Antibody Fv variants against a bacterial toxin

The target is a bacterial toxin: MARVTRRPEAEADILEIWLYIADDSVVEADRWIDRLDERLALWATQPKMGRARDELSPGIRSLPFGRYVVFFEPLPDGIDVVRVLHGSQDIDEQFQ

The starting Fv, with each chain numbered sequentially: VH: QITLKESGPTLVKPTQTLTLTCTVSGFPRTKDPDHWIRQPPGKALEWLGVIEYLNKKSYNAAFMSRLTITKDNSKNQVVLTMNNMDPVDTATYYCARTGVAETWFEYWGQGTLVTVSS VL: DIQMTQSPSSLSASVGDRVTITCKASQDIENRLAWYQQKPGKAPKLLIYDALFRHTGVPDRFSGSGYGTDFTFTISSLQPEDIATYFCQQSLEYPYTFGQGTKLEIK

Predicted starting complex, target first:
């Protein structure tokens, strides 16, 4: 199966989002995680999907996930998730 | 389970103001955006507007001069007010909800047909 | 505003047939597309989100594909209970906009 890895910053992003949703509903926060995991598994089989974002960092691609944007690098056998940011955030600032 | 239900008048005269209430019941979530969407008979759905967490509002520009969406969290109600109704505003009006992290409508009310005629 | 153009506007098919409906966006919406089923007199029901993913409880015969501007919704083996109008929704930006629908009838 295609491999999915997550950088520490992406793990922190995901936890922060989970906590935000869980403040209102733990059930919905867990469903969000399940949907994200399903999405990442699919993208890992198609690592060249999404929009190239070389202006942010060489080799970075992005794909939307609900109100968030997932930033990742293609790997020979999958993807490495770099960040998961809200679509309204200043993306350039987050990659400084 | 979350349910949504629209209530209000089913008949209004031209120029009158329409007020519809969407009551949310079940396991309420305070951060989920609530939307109003209408469907004229035999036509496509039209998005009217949304009220999001912390009362952040967005309206469809085609309706924004006549449209107000408010929320009463103590009653779990979202209220649509639409001024100066016209026969072309005859439609089924729905409230609908996305999850706070999502952009697709998981929950819909049953809809209420509003007829605008003399 | 992003225009969603759906085809065909109506479709008649037999039980067991493969049914395909297309939706075209007036600009690139990435995967920001959902598909809904609406039965007469009822509210829409979410089937597919983010172009590809079945909502919980939606039968496997329903699927979606596409990215960018051209999207396809497929029923792999039509069932009698699938009589409905089907439509797409773009969710890239407000105002969210909808296709005009495809009325599906069974012969």
């Amino acid at each position: 199966m295609a491999r999915v890895t997550r950088r520490p910053e992406a793990e922190a992003d995901i936890l922060e989002i989970w906590l935000y949703i869980a403040d209102d509903s733990v059930v919905e926060a867990d469903r969000w995680i399940d949907r994200l995991d399903e999405r990442l598994a699919l993208w890992a089989t198609q690592p060249k999907m999404g929009r190239a974002r070389d202006e942010l960092s060489p080799g970075i691609r992005s794909l939307p996930f609900g109100r968030y944007v997932v930033f990742f690098e293609p790997l020979p056998d999958g993807i490495d998730v770099v960040r998961v940011l809200h679509g309204s955030q200043d993306i350039d600032e987050q990659f400084q | 389970q979350i349910t949504l239900k629209e209530s209000g008048p089913t008949l209004v005269k031209p120029t009158q103001t329409l007020t519809l209430t969407c009551t949310v019941s079940g396991f309420p979530r305070t951060k989920d955006p609530d939307h109003w969407i209408r469907q004229p008979p035999g036509k496509a759905l039209e998005w009217l507007g949304v009220i999001e967490y912390l009362n952040k509002k967005s309206y469809n520009a085609a309706f924004m001069s006549r449209l107000t969406i408010t929320k009463d969290n103590s009653k779990n109600q979202v209220v649509l007010t639409m001024n100066n109704m016209d026969p072309v505003d005859t439609a089924t009006y729905y409230c609908a909800r996305t999850g706070v992290a999502e952009t697709w409508f998981e929950y819909w009310g049953q809809g209420t047909l509003v007829t605008v005629s003399s | 505003d992003i225009q969603m153009t759906q085809s065909p506007s109506s479709l008649s098919a037999s039980v067991g047939d493969r049914v395909t409906i297309t939706c075209k966006a007036s600009q690139d919406i990435e995967n920001r597309l959902a598909w809904y089923q609406q039965k007469p007199g009822k509210a829409p029901k979410l089937l597919i989100y983010d172009a590809l993913f079945r909502h919980t409880g939606v039968p496997d015969r329903f699927s979606g594909s596409g990215y960018g501007t051209d999207f396809t919704f497929t029923i792999s083996s039509l069932q009698p209970e699938d009589i409905a109008t089907y439509f797409c929704q773009q969710s890239l930006e407000y105002p969210y906009t909808f296709g005009q629908g495809t009325k599906l009838e069974i012969k």

All structures and binding effects here are computed rather than measured, and may be mistaken.

Trial 1. Problem: The starting design is the first template, the best design so far. Its heavy-chain Ala101, in CDR-H3, rests against target Tyr68 and shares a backbone hydrogen bond with target Arg67. What does p.Ala101Phe do? Solution: The modelled interface deteriorates sharply, and alanine stays. Phenylalanine keeps those contacts and also reaches target Ile17, Tyr20, Ile21 and His86. The extra contacts may reflect crowding more than a good fit.

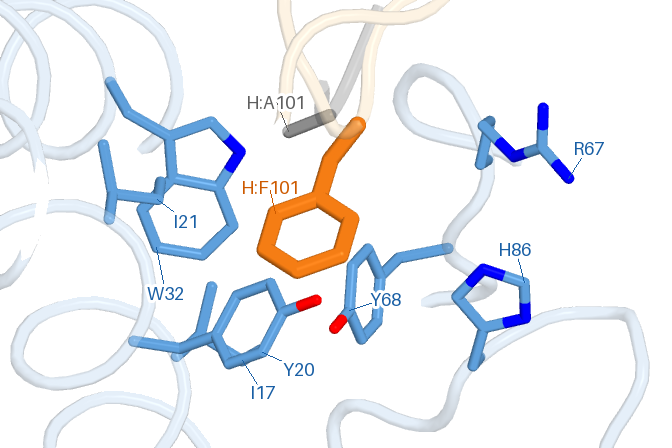
Heavy-chain p.Ala101Phe near target Tyr20, Ile21, Arg67 and Tyr68, with the old side chain gray, the new one orange and target residues blue. In every panel, a dashed line is a polar contact in that particular model; a bond that most other predictions lack is treated as absent in the text.

Trial 2. Problem: How does the same heavy-chain site, beside target Arg67 and Tyr68, respond to p.Ala101Pro? Solution: Predicted affinity is far lower, so the template stands. The proline cannot be placed reliably. It lacks an amide hydrogen and restricts the backbone, so it may disrupt the loop's pairing with target Arg67.

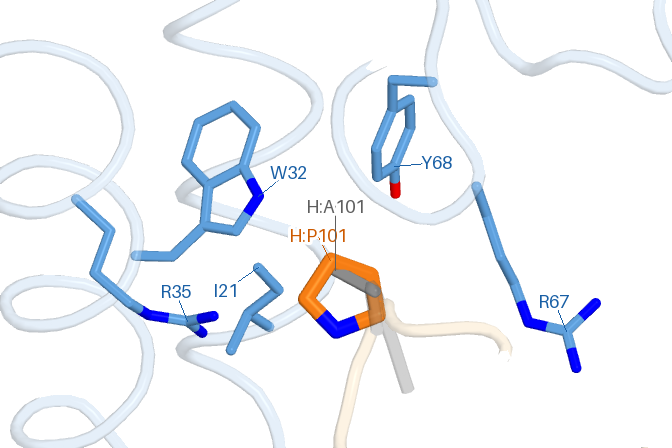
Heavy-chain p.Ala101Pro with target Trp32, Arg67 and Tyr68.

Trial 3. Problem: Heavy-chain Lys31, in CDR-H1, forms a salt bridge with target Asp23 and both touches and hydrogen-bonds to target Tyr20 and Asp24. What follows from p.Lys31Trp? Solution: The variant is expected to be a much weaker binder and is dropped. Tryptophan's position is uncertain, but a bulky neutral ring probably cannot replace a flexible positive side chain beside these aspartates.

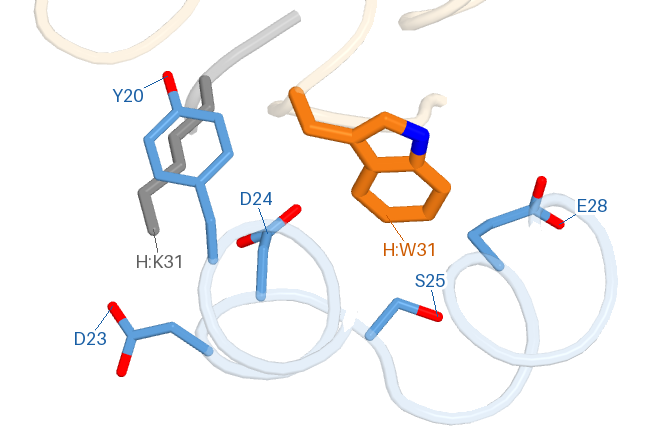
Heavy-chain p.Lys31Trp with target Tyr20, Asp23 and Asp24.

Trial 4. Problem: What if heavy-chain p.Ala101Tyr replaces the methyl group next to target Tyr68 with a phenol-bearing side chain? Solution: The variant scores below the template and is set aside. Tyrosine meets target Ile21 and Tyr68 and preserves the backbone bond to Arg67. Crowding is again plausible, although size alone cannot explain why tyrosine costs less than phenylalanine.

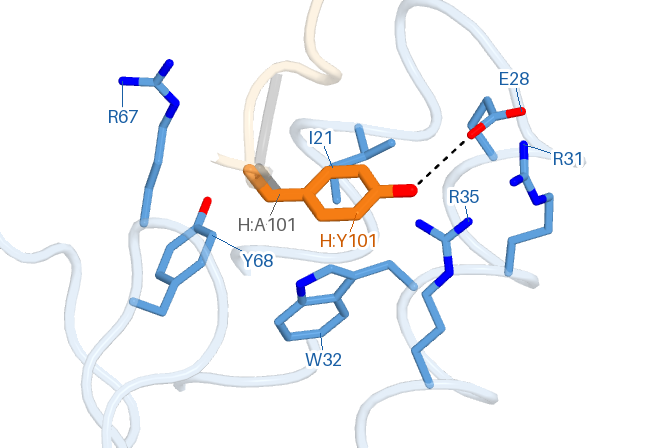
Heavy-chain p.Ala101Tyr with target Ile21, Arg67 and Tyr68.

Trial 5. Problem: Light-chain Glu30, in CDR-L1, lies against target Arg51 and Pro64, forming a salt bridge with the arginine. How does p.Glu30Tyr fare? Solution: The modelled interaction gets stronger, and this becomes the template. Tyrosine spreads across target Gly50, Arg51, Leu63 and Pro64. Elsewhere, light-chain Tyr67 gains a hydrogen bond to the target Gly50 backbone, while links from heavy-chain Glu106 to target Arg31 and from light-chain Tyr94 to target Arg67 disappear. Covering this largely nonpolar patch seems worth more than the charge pair.

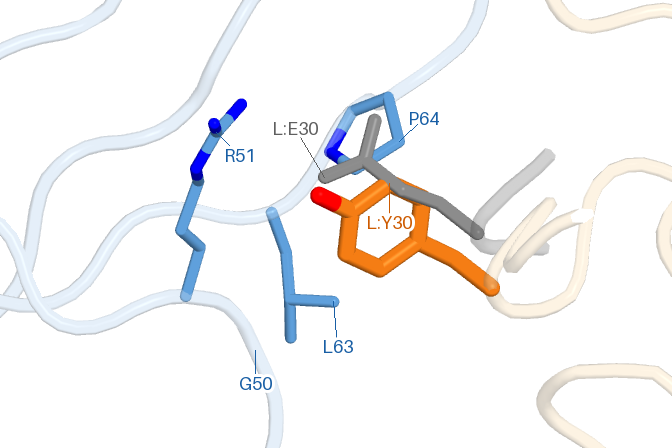
Light-chain p.Glu30Tyr with target Gly50, Arg51, Leu63 and Pro64.

Trial 6. Problem: Heavy-chain Thr30, in CDR-H1, hydrogen-bonds to target Asp24 through both backbone and side chain. Light-chain Asn31, in CDR-L1, only grazes target Arg39 and Pro64. What comes of heavy-chain p.Thr30Tyr + light-chain p.Asn31Met? Solution: Predicted affinity is higher, and both substitutions enter the template. The tyrosine keeps only the backbone bond, while the methionine settles against target Arg39 and Leu42. Its nonpolar contact could explain the gain, but neither substitution is tested alone.

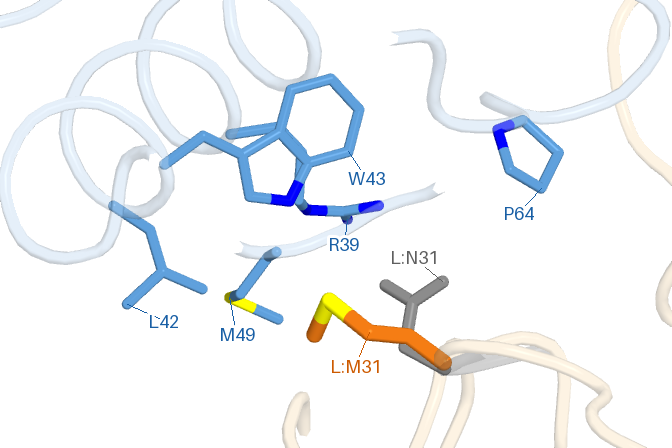
Light-chain p.Asn31Met with target Arg39, Leu42, Trp43 and Met49.

Trial 7. Problem: Heavy-chain Tyr30 now holds target Asp24 through its backbone. What is the effect of p.Tyr30Ile? Solution: The modelled interaction is about as strong as before, and tyrosine is retained. Isoleucine makes the same backbone bond, which suggests that the aromatic ring itself contributes little.

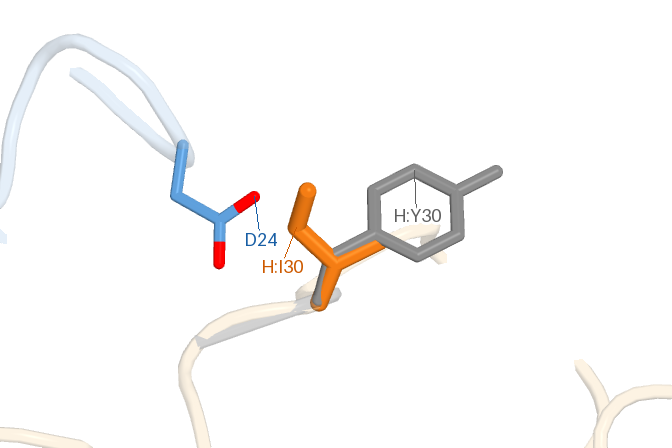
Heavy-chain p.Tyr30Ile with target Asp24.

Trial 8. Problem: Heavy-chain Tyr53, in CDR-H2, brushes target Tyr20, and light-chain Phe53, in CDR-L2, leans on target Glu38 and Arg39. How does heavy-chain p.Tyr53Asp + light-chain p.Phe53Trp compare? Solution: It scores about level with the template, which is kept. Aspartate hydrogen-bonds to target Tyr20, and tryptophan adds a hydrogen bond to target Glu38 and contact with Leu42. However, heavy-chain Lys31 loses its bond to the target Tyr20 backbone, and light-chain Met31 loses contact with target Arg39. Gains and losses may cancel, and the separate effects are unknown.

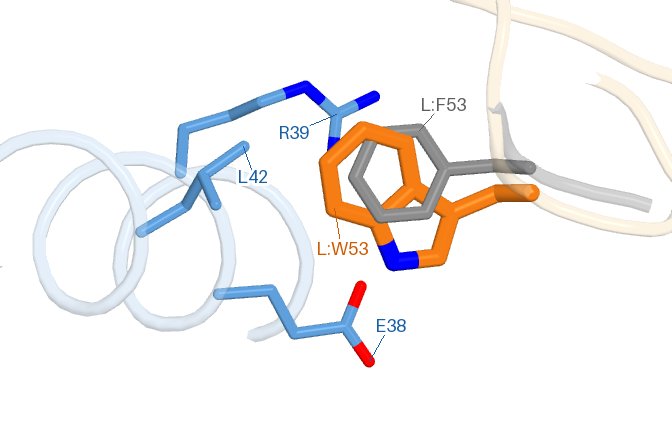
Light-chain p.Phe53Trp with target Glu38, Arg39 and Leu42.

Trial 9. Problem: Heavy-chain Glu102, in CDR-H3, lies against target Arg35 and forms a salt bridge with it. What does p.Glu102Leu do? Solution: The modelled interface deteriorates, so glutamate stays. Leucine makes only glancing contact with target Arg35, Gly66 and Arg67. It apparently gives up the charge pair for little packing in return, and a new bridge from heavy-chain Glu106 to target Arg35 does not make up the difference.

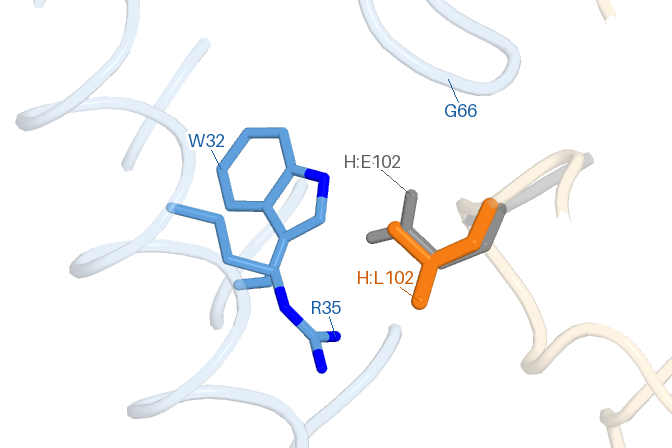
Heavy-chain p.Glu102Leu with target Trp32, Arg35 and Gly66.

Trial 10. Problem: In the current template, heavy-chain Ala101 touches target Trp32 and Tyr68 and pairs with the Arg67 backbone. How does the polar, flexible side chain of p.Ala101Gln fare? Solution: Predicted affinity is lower, and alanine remains. Glutamine adds contact with target Ile21 and a hydrogen bond to Tyr68, but heavy-chain Val100 and Thr103 lose their packing against target Tyr20 and Arg67, respectively. A longer side chain here probably unsettles its neighbours in the loop.

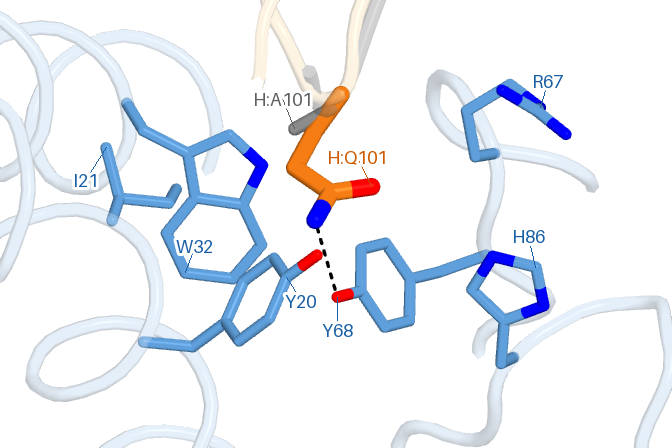
Heavy-chain p.Ala101Gln with target Ile21, Trp32, Arg67 and Tyr68.

Trial 11. Problem: Light-chain Arg32, in CDR-L1, contacts target Pro64 and Gly66, hydrogen-bonds to that glycine's backbone and sits near target Arg39. What happens with p.Arg32Met? Solution: The variant is expected to be a stronger binder and becomes the template. Methionine gives up the hydrogen bond but still covers target Pro64 and Gly66. Removing a positive charge near target Arg39 probably relieves repulsion while preserving the fit.

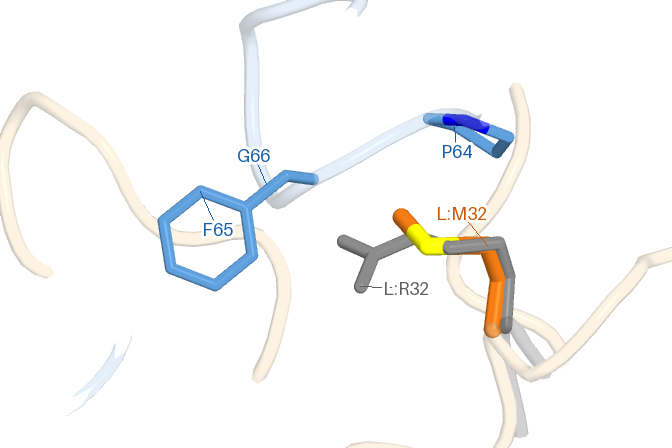
Light-chain p.Arg32Met with target Pro64, Phe65 and Gly66.

Trial 12. Problem: Heavy-chain Arg29, in CDR-H1, rests on target Glu28 and forms a salt bridge with it. What is the result of p.Arg29Lys? Solution: Predicted affinity is essentially unchanged, and arginine is kept. Lysine touches target Asp24 and Glu28 without a salt bridge. A positive charge near this acidic patch may be enough, whatever its exact geometry.

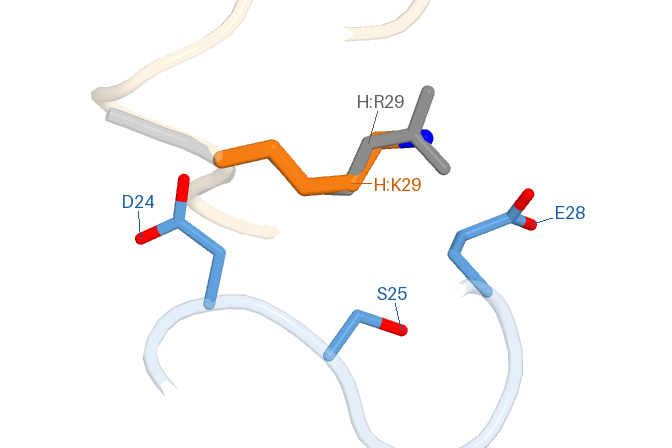
Heavy-chain p.Arg29Lys with target Asp24, Ser25 and Glu28.

Trial 13. Problem: Heavy-chain Thr103, in CDR-H3, sits against target Gly66 and Arg67. Where does p.Thr103Phe lead? Solution: The modelled interaction gets weaker, and the template stands. Phenylalanine touches the same residues, while heavy-chain Arg29 gains contact with target Ser25 and heavy-chain Val100 gains a backbone hydrogen bond to target Arg67. These contacts do not explain the decline.

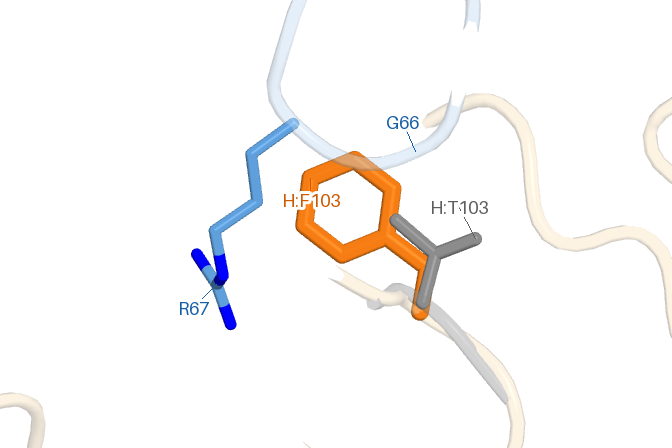
Heavy-chain p.Thr103Phe with target Gly66 and Arg67.

Trial 14. Problem: Light-chain Tyr30 covers target Gly50, Leu63 and Pro64. How does the smaller ring of p.Tyr30His compare? Solution: The modelled interface holds steady, and tyrosine stays. Histidine reaches the same residues, suggesting that a flat ring matters more here than the tyrosine hydroxyl.

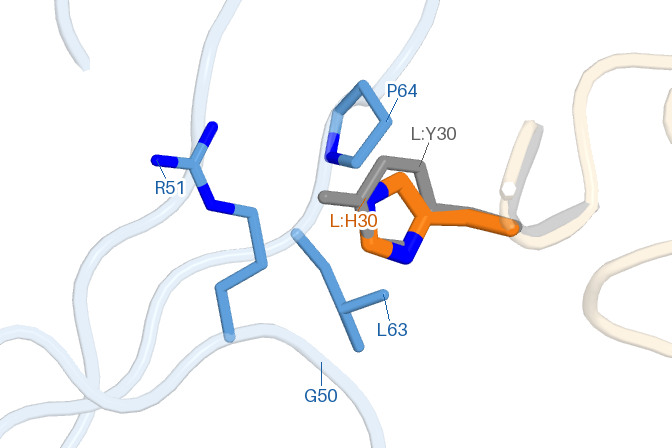
Light-chain p.Tyr30His with target Gly50, Leu63 and Pro64.

Trial 15. Problem: Light-chain Leu92, in CDR-L3, touches target Pro64. What happens when p.Leu92Gly removes its side chain? Solution: The variant scores about the same as the template and is not adopted. Glycine has no consistent contact with the target. The leucine contact seems dispensable, perhaps because light-chain Tyr30 and Met32 also cover that proline.

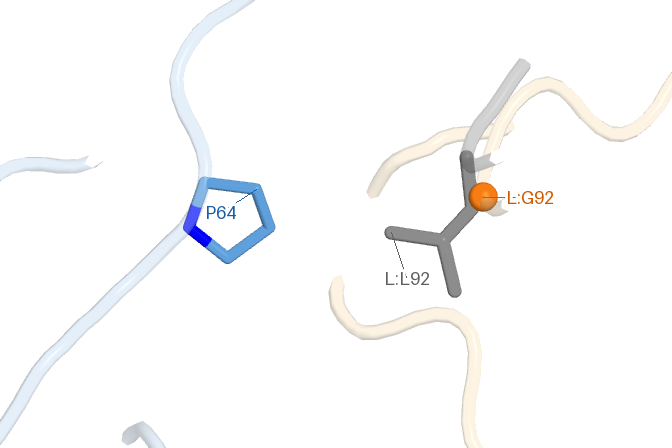
Light-chain p.Leu92Gly with target Pro64.

The best design overall comes from trial 11 and scores far above the start. It carries heavy-chain p.Thr30Tyr and light-chain p.Glu30Tyr + p.Asn31Met + p.Arg32Met.

Its sequence is: VH: QITLKESGPTLVKPTQTLTLTCTVSGFPRYKDPDHWIRQPPGKALEWLGVIEYLNKKSYNAAFMSRLTITKDNSKNQVVLTMNNMDPVDTATYYCARTGVAETWFEYWGQGTLVTVSS VL: DIQMTQSPSSLSASVGDRVTITCKASQDIYMMLAWYQQKPGKAPKLLIYDALFRHTGVPDRFSGSGYGTDFTFTISSLQPEDIATYFCQQSLEYPYTFGQGTKLEIK

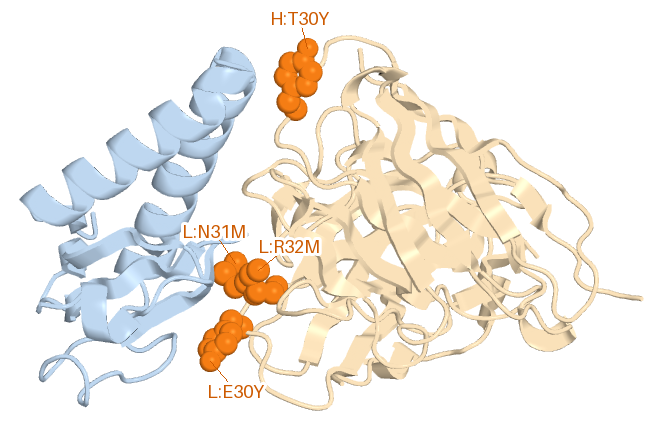
The final complex, with the target pale blue, the binder pale orange and side chains that differ from the start as orange spheres.

On the heavy chain, the predictions favor complementary charges and a compact CDR-H3. Heavy-chain Lys31 suits target Asp23 and Asp24, heavy-chain Glu102 suits target Arg35, and either arginine or lysine serves at heavy-chain position 29. Heavy-chain position 101, whose backbone pairs with target Arg67, prefers alanine to every alternative tried. Avoid longer side chains or proline there, phenylalanine at heavy-chain position 103, and hydrophobic replacements for the charges at heavy-chain positions 31 and 102.

On the light chain, the predictions favor uncharged packing from CDR-L1: a ring at position 30 over target Gly50, Leu63 and Pro64, and methionine at position 32, avoiding a positive charge near target Arg39. Light-chain Met31 reaches target Arg39, Leu42, Trp43 and Met49 in the final model, although its benefit is seen only together with heavy-chain Tyr30. Avoid choosing side chains merely to add contacts, since the predictions favor those that match the local charge and available space.